# Designing a nanobody against a halobacterial DNA methyltransferase

The target is a DNA methyltransferase from Halobacteria, possibly a single domain: MQTHLSLAYDYRTPTPPDLDDDIRTPHALVETFLREYTDPGDTVFDPFAGYGTTLRVAERLDRTPYGLEYETDRVEYITEHVDAPANVRQGDVREFDGDWLPPIDCCFTSPPFMVRADHRNPFRNYTGESSYDQYLDDVEAAFGRVASVLAPGGHAVVDIVNMKYERRVTPLAWDVADRVGNVLDFEGEVVVAWESVAGDGPLDADRDASVADPTGGVYGYGYDHSYCLVFRNPEN

The starting nanobody, numbered sequentially like the target: QVQLVESGGGLVQPGGRLRLSCAASGFLFAFFNMQWYRQSPGTERELVAAISAGGGKTDYGDSVKGRFTISRDNAKTTVYLEMNSLKPEDTATYYCSAFFYQGDYWGRGTQVTVSS

In silico complex, binder last:
């Protein structure tokens, strides 16, 4: 695996929900890592399945996907759009029962984000009675559960980003790497640069993120890049 | 839970005006560029307008430039589309969207019909 990837995006051409061959943004990212860390027939798990992008890409690549999603309406969406709806369940990643899962060869996921100054912890339904440190404890607990279902030598790939809010930085990618490194072996990061395709629009012209400008960058996080953190479950 | 809820659509005569709203919840709204797209039956979705996370940069589809204005209120987690000088060609379902790594989040849409 290269330690740097460039992927394209274009806000002017929306990604249809059901594109098999159009791998613009998260499909291309997921596909790149699934091809590196899995073979056809391998098991793939997304503990933060969202709308099921990882699961659908895994099916397209002839992998067997499994998914966990907390929001029931998102689970309903996923089960309408995947070939194996019985492999998707509602649940909390910090405490789910893994008995329904085979040994997982690869986890690919993007956990919910929190800024340091925000007291709304996504693991606590954004209630605002929490802290960034408690959010990081919840991240560690979640990936401790993921570690328990990974096959020996299996991988977990965490798609994550550092975030600028006003003039303050939440180094989320570094803090998550540190906490998940307590429960899985951290192998390293891959920097993912996000490039606008044929970009001459006003938002494209302001693509260069600035250290001082929190509104710069392709995704509005104040960066032109994100990270994929690669972890391994040790061999027995 | 991420939600995007559009409102403000309806029936309006040519030359009229409407203001669409999109209420957002369940994500760090101030960190995301927001978009309005539209789709008529039998067509692909097309960009109407986009606005940067901080609100300082905007972009528009060629057919609406000069007639539509996108804006946002990060304190209310809401994005707006002010639509002026409406034409029958503007008849479509209008969608609010935010781009994420795992895929786009989309609202259910609000119908705009421009007819005499």
């Amino acid at each position: 695996m290269q330690t740097h990837l460039s992927l394209a995006y274009d806000y002017r051409t929306p990604t249809p929900p059901d594109l098999d061959d159009d791998i613009r943004t998260p499909h291309a990212l997921v596909e790149t890592f699934l091809r590196e860390y899995t073979d056809p027939g391998d098991t793939v798990f997304d503990p933060f399945a969202g709308y099921g992008t990882t699961l659908r890409v895994a099916e397209r690549l002839d992998r067997t996907p499994y998914g966990l999603e907390y929001e029931t309406d998102r689970v309903e969406y996923i089960t309408e759009h995947v070939d194996a709806p019985a492999n998707v369940r509602q649940g909390d990643v910090r405490e789910f029962d893994g008995d329904w899962l085979p040994p997982i060869d690869c986890c690919f996921t993007s956990p919910p984000f929190m800024v340091r100054a925000d007291h709304r912890n996504p693991f606590r339904n954004y209630t605002g009675e929490s802290s960034y440190d408690q959010y990081l404890d919840d991240v560690e607990a979640a990936f401790g559960r993921v570690a328990s279902v990974l096959a020996p030598g299996g991988h977990a790939v965490v798609d994550i980003v550092n975030m600028k809010y006003e003039r303050r930085v939440t180094p989320l990618a570094w803090d998550v790497a540190d906490r998940v490194g307590n429960v899985l072996d951290f192998e390293g990061e891959v920097v993912v640069a996000w490039e606008s395709v044929a970009g001459d629009g006003p938002l494209d012209a302001d693509r260069d993120a600035s250290v001082a400008d929190p509104t710069g960058g392709v995704y509005g996080y104040g960066y032109d890049h994100s990270y994929c953190l690669v972890f391994r479950n040790p061999e027995n | 839970q991420v939600q995007l809820v559009e409102s403000g659509g309806g029936l309006v005569q040519p030359g009229g005006r409407l203001r669409l709203s999109c209420a957002a919840s369940g994500f760090l709204f101030a960190f995301f560029n927001m978009q309005w797209y539209r789709q008529s039956p039998g067509t692909e979705r097309e960009l109407v307008a986009a606005i940067s996370a901080g609100g300082g940069k905007t972009d528009y589809g060629d057919s609406v430039k000069g007639r539509f204005t996108i804006s946002r209120d990060n304190a209310k987690t809401t994005v707006y589309l002010e639509m002026n000088s409406l034409k029958p060609e503007d008849t479509a379902t209008y969608y609010c969207s935010a781009f994420f790594y795992q895929g786009d989040y989309w609202g259910r849409g609000t119908q705009v019909t421009v007819s005499s």

All structures and binding outcomes here are predictions from computer models, not measurements.

## D104P

Problem: The binder's Asp104, in CDR3, grazes target Thr15. Does D104P strengthen predicted binding?

Solution: No, predicted binding weakens, and no reliable pose emerges. So little contact explains nothing, but proline may constrain the loop unfavorably.

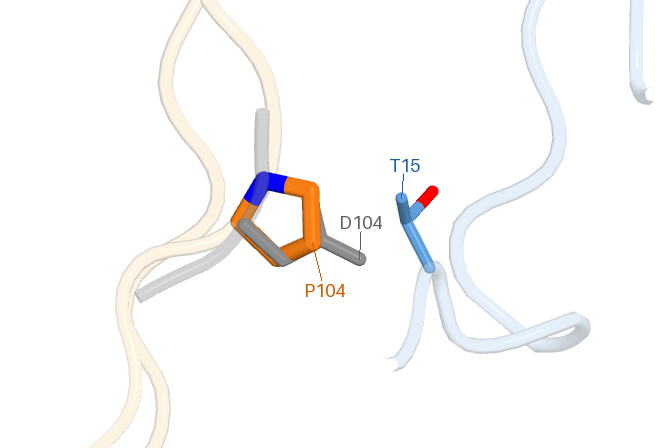
D104P near target Thr15, with the old side chain gray, the new one orange and target residues blue. Dashes in these pictures mark polar contacts in a single prediction; the text counts only contacts that most of the models share.

## K57R and Y101H

Problem: The binder's Lys57, in CDR2, rests against target Asp206, and its Tyr101, in CDR3, against Phe113, Asp159, Val161 and Tyr219. Does predicted binding survive both mutations?

Solution: Yes, intact, though the reference stays. Arg57 forms a salt bridge with target Asp206. His101 keeps the packing, adds target Trp194 and hydrogen-bonds to Ser110 and Asp159. Retaining a positive charge and an aromatic ring probably makes these swaps tolerable.

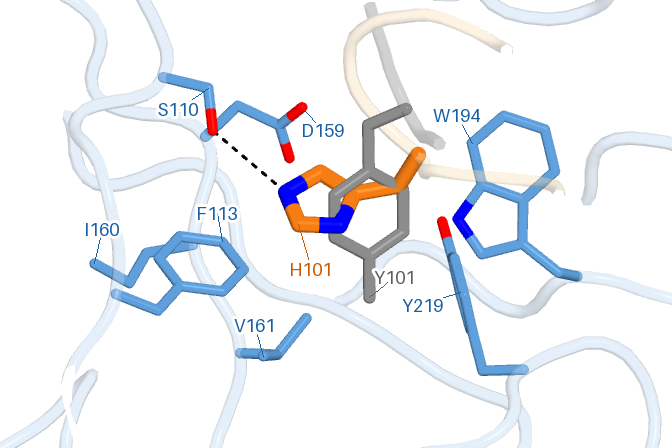
Y101H among target Ser110, Phe113, Asp159 and Tyr219.

## D59I and Y105M

Problem: The binder's Asp59, in CDR2, hydrogen-bonds to target Tyr11, pairs with Arg12 and touches Pro202. Its Tyr105, in CDR3, leans on target Tyr51. Is this candidate predicted to hold on as well as before?

Solution: No, it is expected to hold less well, and its placement is uncertain. Losing the salt bridge, the aromatic contact or both could be responsible.

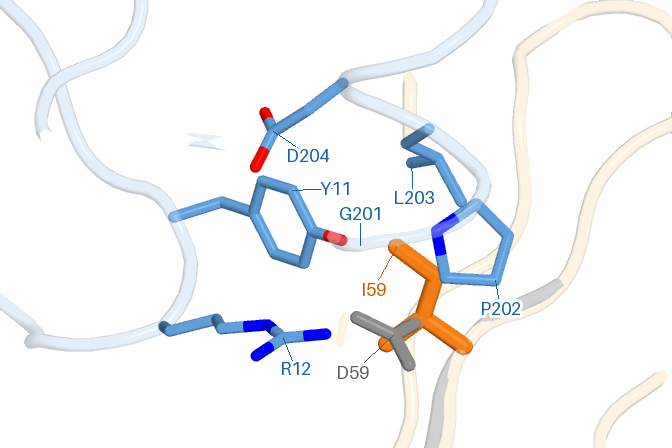
D59I overlaid on the earlier pose, near target Tyr11, Arg12 and Pro202.

## G54V, T58R and F100L

Problem: The binder's Gly54 (CDR2) and Phe100 (CDR3) have no lasting contacts, while its Thr58 (CDR2) brushes target Pro202 and Leu203. Would these mutations mature predicted affinity?

Solution: No, computed affinity stays flat. Val54 meets target Thr215, but Arg58 and Leu100 remain marginal, suggesting that these positions contribute little in this pose.

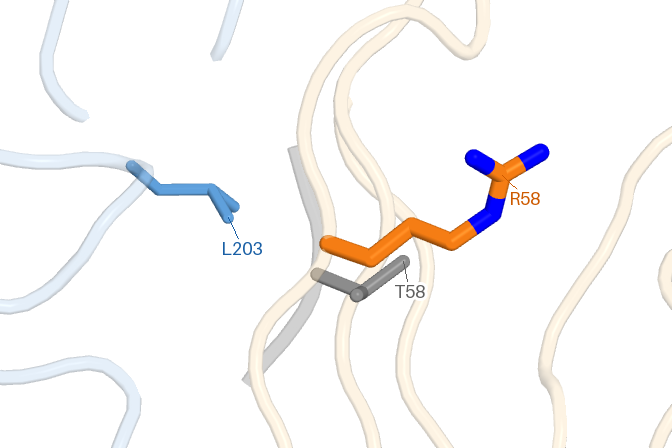
T58R beside target Leu203.

## L28Y and D59N

Problem: The binder's Leu28, in CDR1, packs against target Phe113, and its Asp59 pairs with Arg12. Do these mutations strengthen the modelled grip?

Solution: No, predicted binding weakens, with no dependable pose. Tyrosine may crowd its site, and asparagine lacks the charge for a salt bridge, but neither is tested alone.

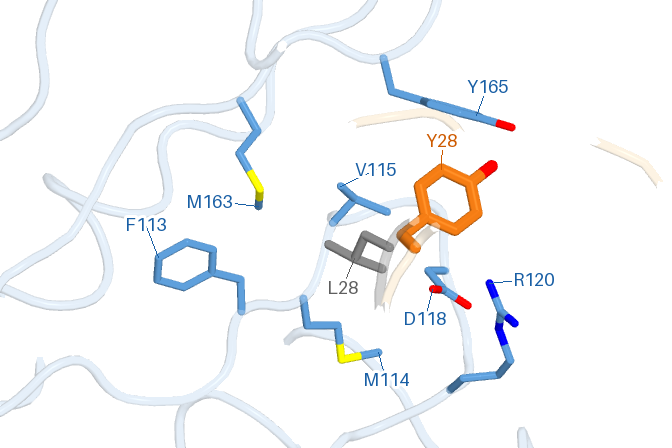
L28Y overlaid on the earlier pose, near target Phe113, Val115 and Met163.

## G103D

Problem: The binder's Gly103, in CDR3, lightly contacts target Pro26. Does predicted binding survive G103D?

Solution: Yes, roughly intact, although the pose is too uncertain to explain why. The starting design remains the reference.

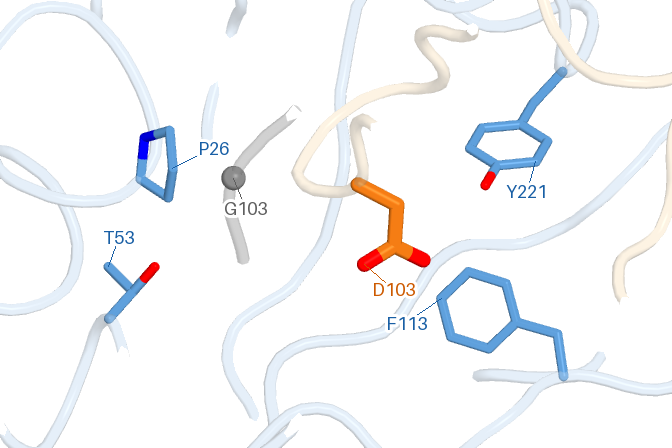
G103D overlaid on the earlier pose, near target Pro26 and Thr53.

## G26D

Problem: The binder's Gly26, in CDR1, hydrogen-bonds through its backbone to target Tyr126. Is the G26D candidate predicted to hold on as well as before?

Solution: Yes, and far better in the model, so it becomes the reference. Asp26 packs against target Arg120 and Tyr126, despite the like charge of nearby Asp118.

The pose shifts. The backbones of binder Gln1 and Val2 bond to target Tyr126, and binder Gln3 bonds to Glu71, while framework contacts with target Tyr11 and Arg12 disappear. The gain may owe more to this reseating than to the new charge.

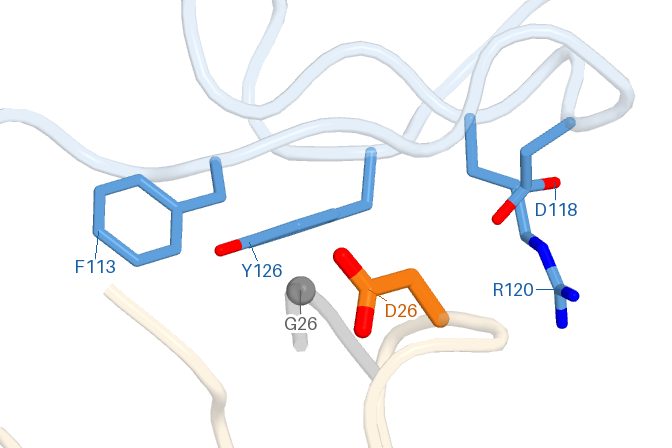
G26D near target Asp118, Arg120 and Tyr126, with the old binder overlaid on the new pose.

## Q102A

Problem: The binder's Gln102, in CDR3, now hydrogen-bonds to target Ser110 and packs against Phe113. Would Q102A count as affinity-maturing in the model?

Solution: No, it erodes predicted affinity. Ala102 only skims target Pro26, and binder Asp26 and Tyr105 also lose contacts. Alanine is probably too small to fill this site.

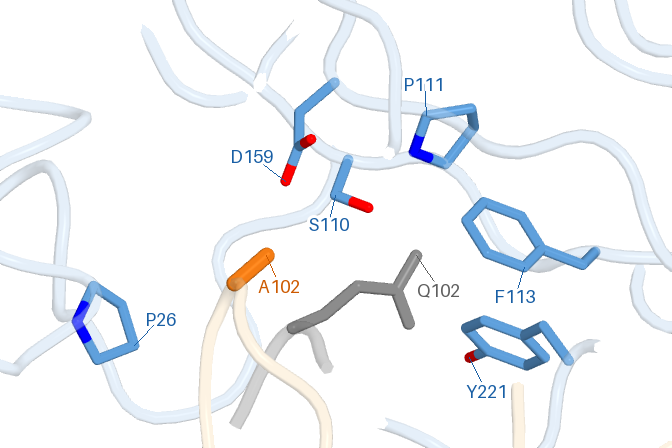
Q102A near target Pro26, Ser110 and Phe113.

## D26H, F31D and A53Q

Problem: The binder's Asp26 sits against target Arg120 and Tyr126, and its Phe31, in CDR1, against Met163, Lys164, Tyr165 and Tyr221. Its Ala53, in CDR2, grazes target Thr215 and Gly216. Do these mutations strengthen predicted binding?

Solution: No, predicted binding is far weaker, and no convincing pose forms. Placing a charge in a largely hydrophobic patch is a plausible cause, though losing binder Asp26 or enlarging Ala53 may contribute.

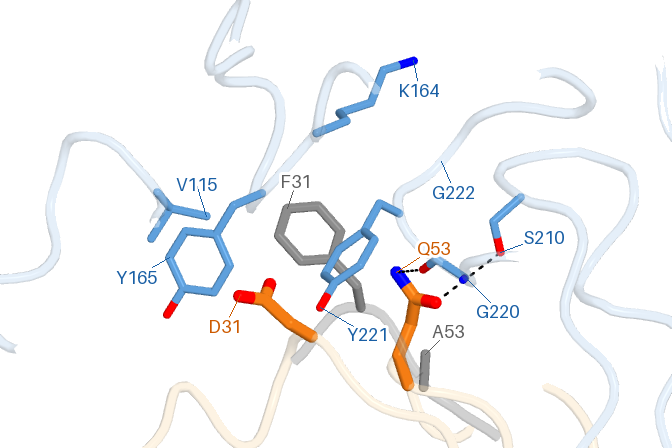
F31D and A53Q, with target Lys164, Tyr165 and Tyr221.

## A30V and D59W

Problem: The binder's Ala30, in CDR1, touches target Tyr165. Since the pose shift, its Asp59 only brushes target Leu203. Does predicted binding survive both mutations?

Solution: Yes, the prediction improves, and both carry forward. Val30 keeps target Tyr165, and Trp59 packs against Pro202. Either larger nonpolar side chain could help. The earlier, weaker candidates mutated at binder position 59 gave up a salt bridge, which this pose no longer uses.

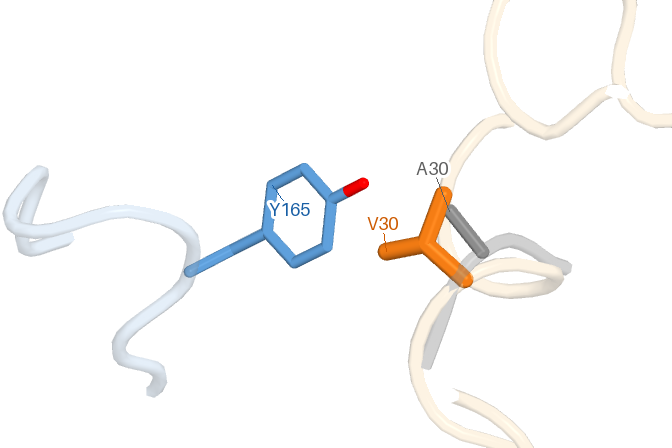
A30V beside target Tyr165.

## F31D, G54P and Y105R

Problem: The binder's Phe31 still nestles against target Met163, Lys164, Tyr165 and Tyr221. Its Gly54 has no stable partner, and its Tyr105 lies against target Arg74. Is this candidate expected to hold on as well as before?

Solution: No, the modelled hold is far poorer, with no trustworthy pose. F31D recurs in both large losses, making it a suspect. However, proline could distort CDR2, and binder Arg105 could repel target Arg74.

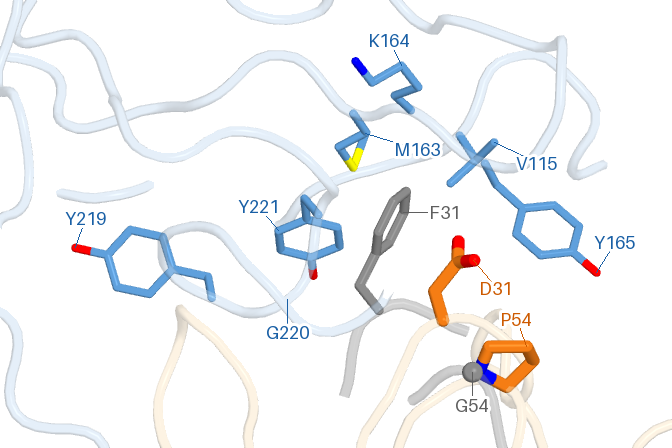
F31D and G54P, with target Met163, Tyr165 and Tyr221.

## L28T, F99I and F100A

Problem: The binder's Leu28 contacts target Phe113 and Met163. In its CDR3, Phe99 meets target Pro14 and Arg24, while Phe100 skims Tyr9 and Arg24. Would these mutations mature predicted affinity?

Solution: Yes, computed affinity rises, and this candidate becomes the reference. Thr28 retains target Phe113, Ile99 retains Pro14, and Ala100 grazes Tyr219 and Tyr221. The contacts do not explain the gain, though less bulk may let the loops settle.

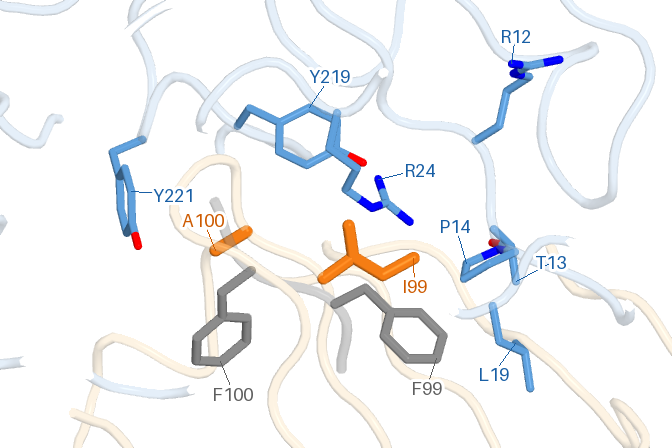
F99I and F100A near target Pro14, Arg24, Tyr219 and Tyr221.

## D104R

Problem: The binder's Asp104 now forms a salt bridge with target Arg24. Does reversing its charge strengthen predicted binding?

Solution: No, predicted binding stays roughly level, and the reference stands. Arg104 pairs with target Asp22 instead, apparently trading one salt bridge for another.

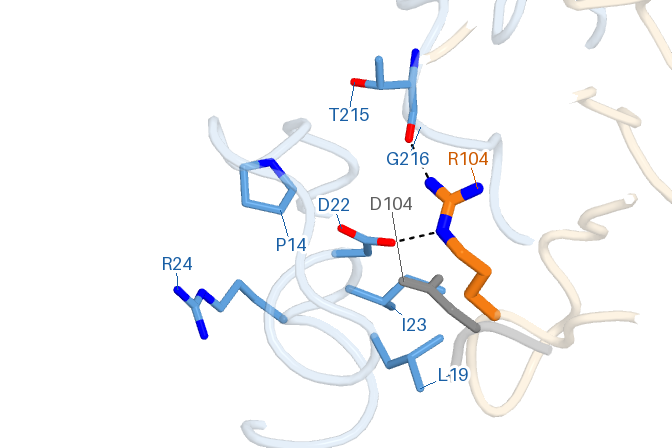
D104R near target Asp22 and Arg24.

## Q102V, D104V and Y105W

Problem: The binder's Gln102 touches target Phe113 and hydrogen-bonds to Tyr221. Its Asp104 pairs with target Arg24, and its Tyr105 brushes Tyr51 and Arg74. Does predicted binding survive these mutations?

Solution: Yes, intact, but none is kept. Val102 packs against target Tyr221 and bonds through its backbone to Thr25. Val104 meets target Arg24, and Trp105 meets Tyr51. This packing may offset the lost polar contacts.

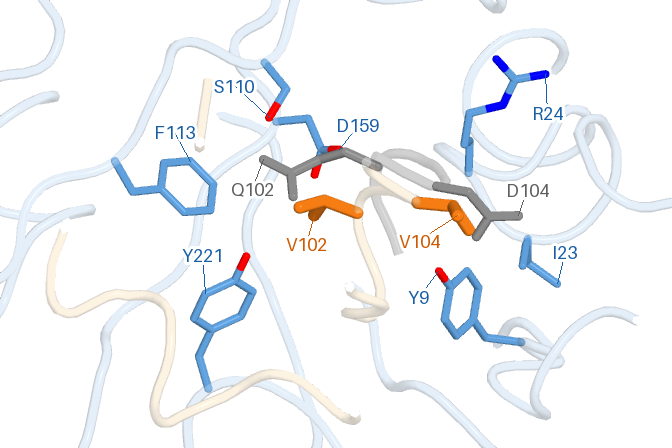
Q102V and D104V near target Arg24, Phe113 and Tyr221.

## What the target wants

The best design carries G26D, L28T, A30V, D59W, F99I and F100A: QVQLVESGGGLVQPGGRLRLSCAASDFTFVFFNMQWYRQSPGTERELVAAISAGGGKTWYGDSVKGRFTISRDNAKTTVYLEMNSLKPEDTATYYCSAIAYQGDYWGRGTQVTVSS

It is predicted to bind far better than the start, with moderate confidence in its interface.

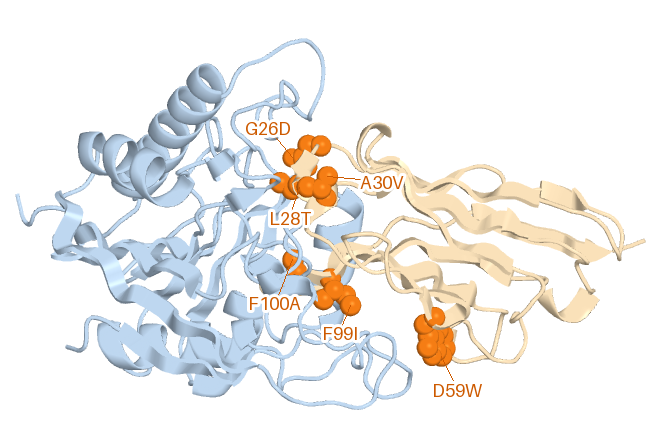
The final complex, with the target pale blue, the binder pale orange and the changed side chains as orange spheres.

The predictions favor aspartate at binder position 26, against target Arg120 and Tyr126, with the binder's N-terminus bonded alongside. They also favor nonpolar side chains at binder 30 and 31 against target Tyr165, and tryptophan at 59 against Pro202, though these are tested only in combinations.

In the binder's CDR3, the models favor a polar aromatic ring at 101 by target Asp159, and something larger than alanine at 102. Smaller residues at binder 28, 99 and 100 help as a group, and 104 accepts either charge or valine.

The predictions argue against proline at binder 104 in the starting pose, alanine at 102 and, less conclusively, aspartate in place of binder Phe31.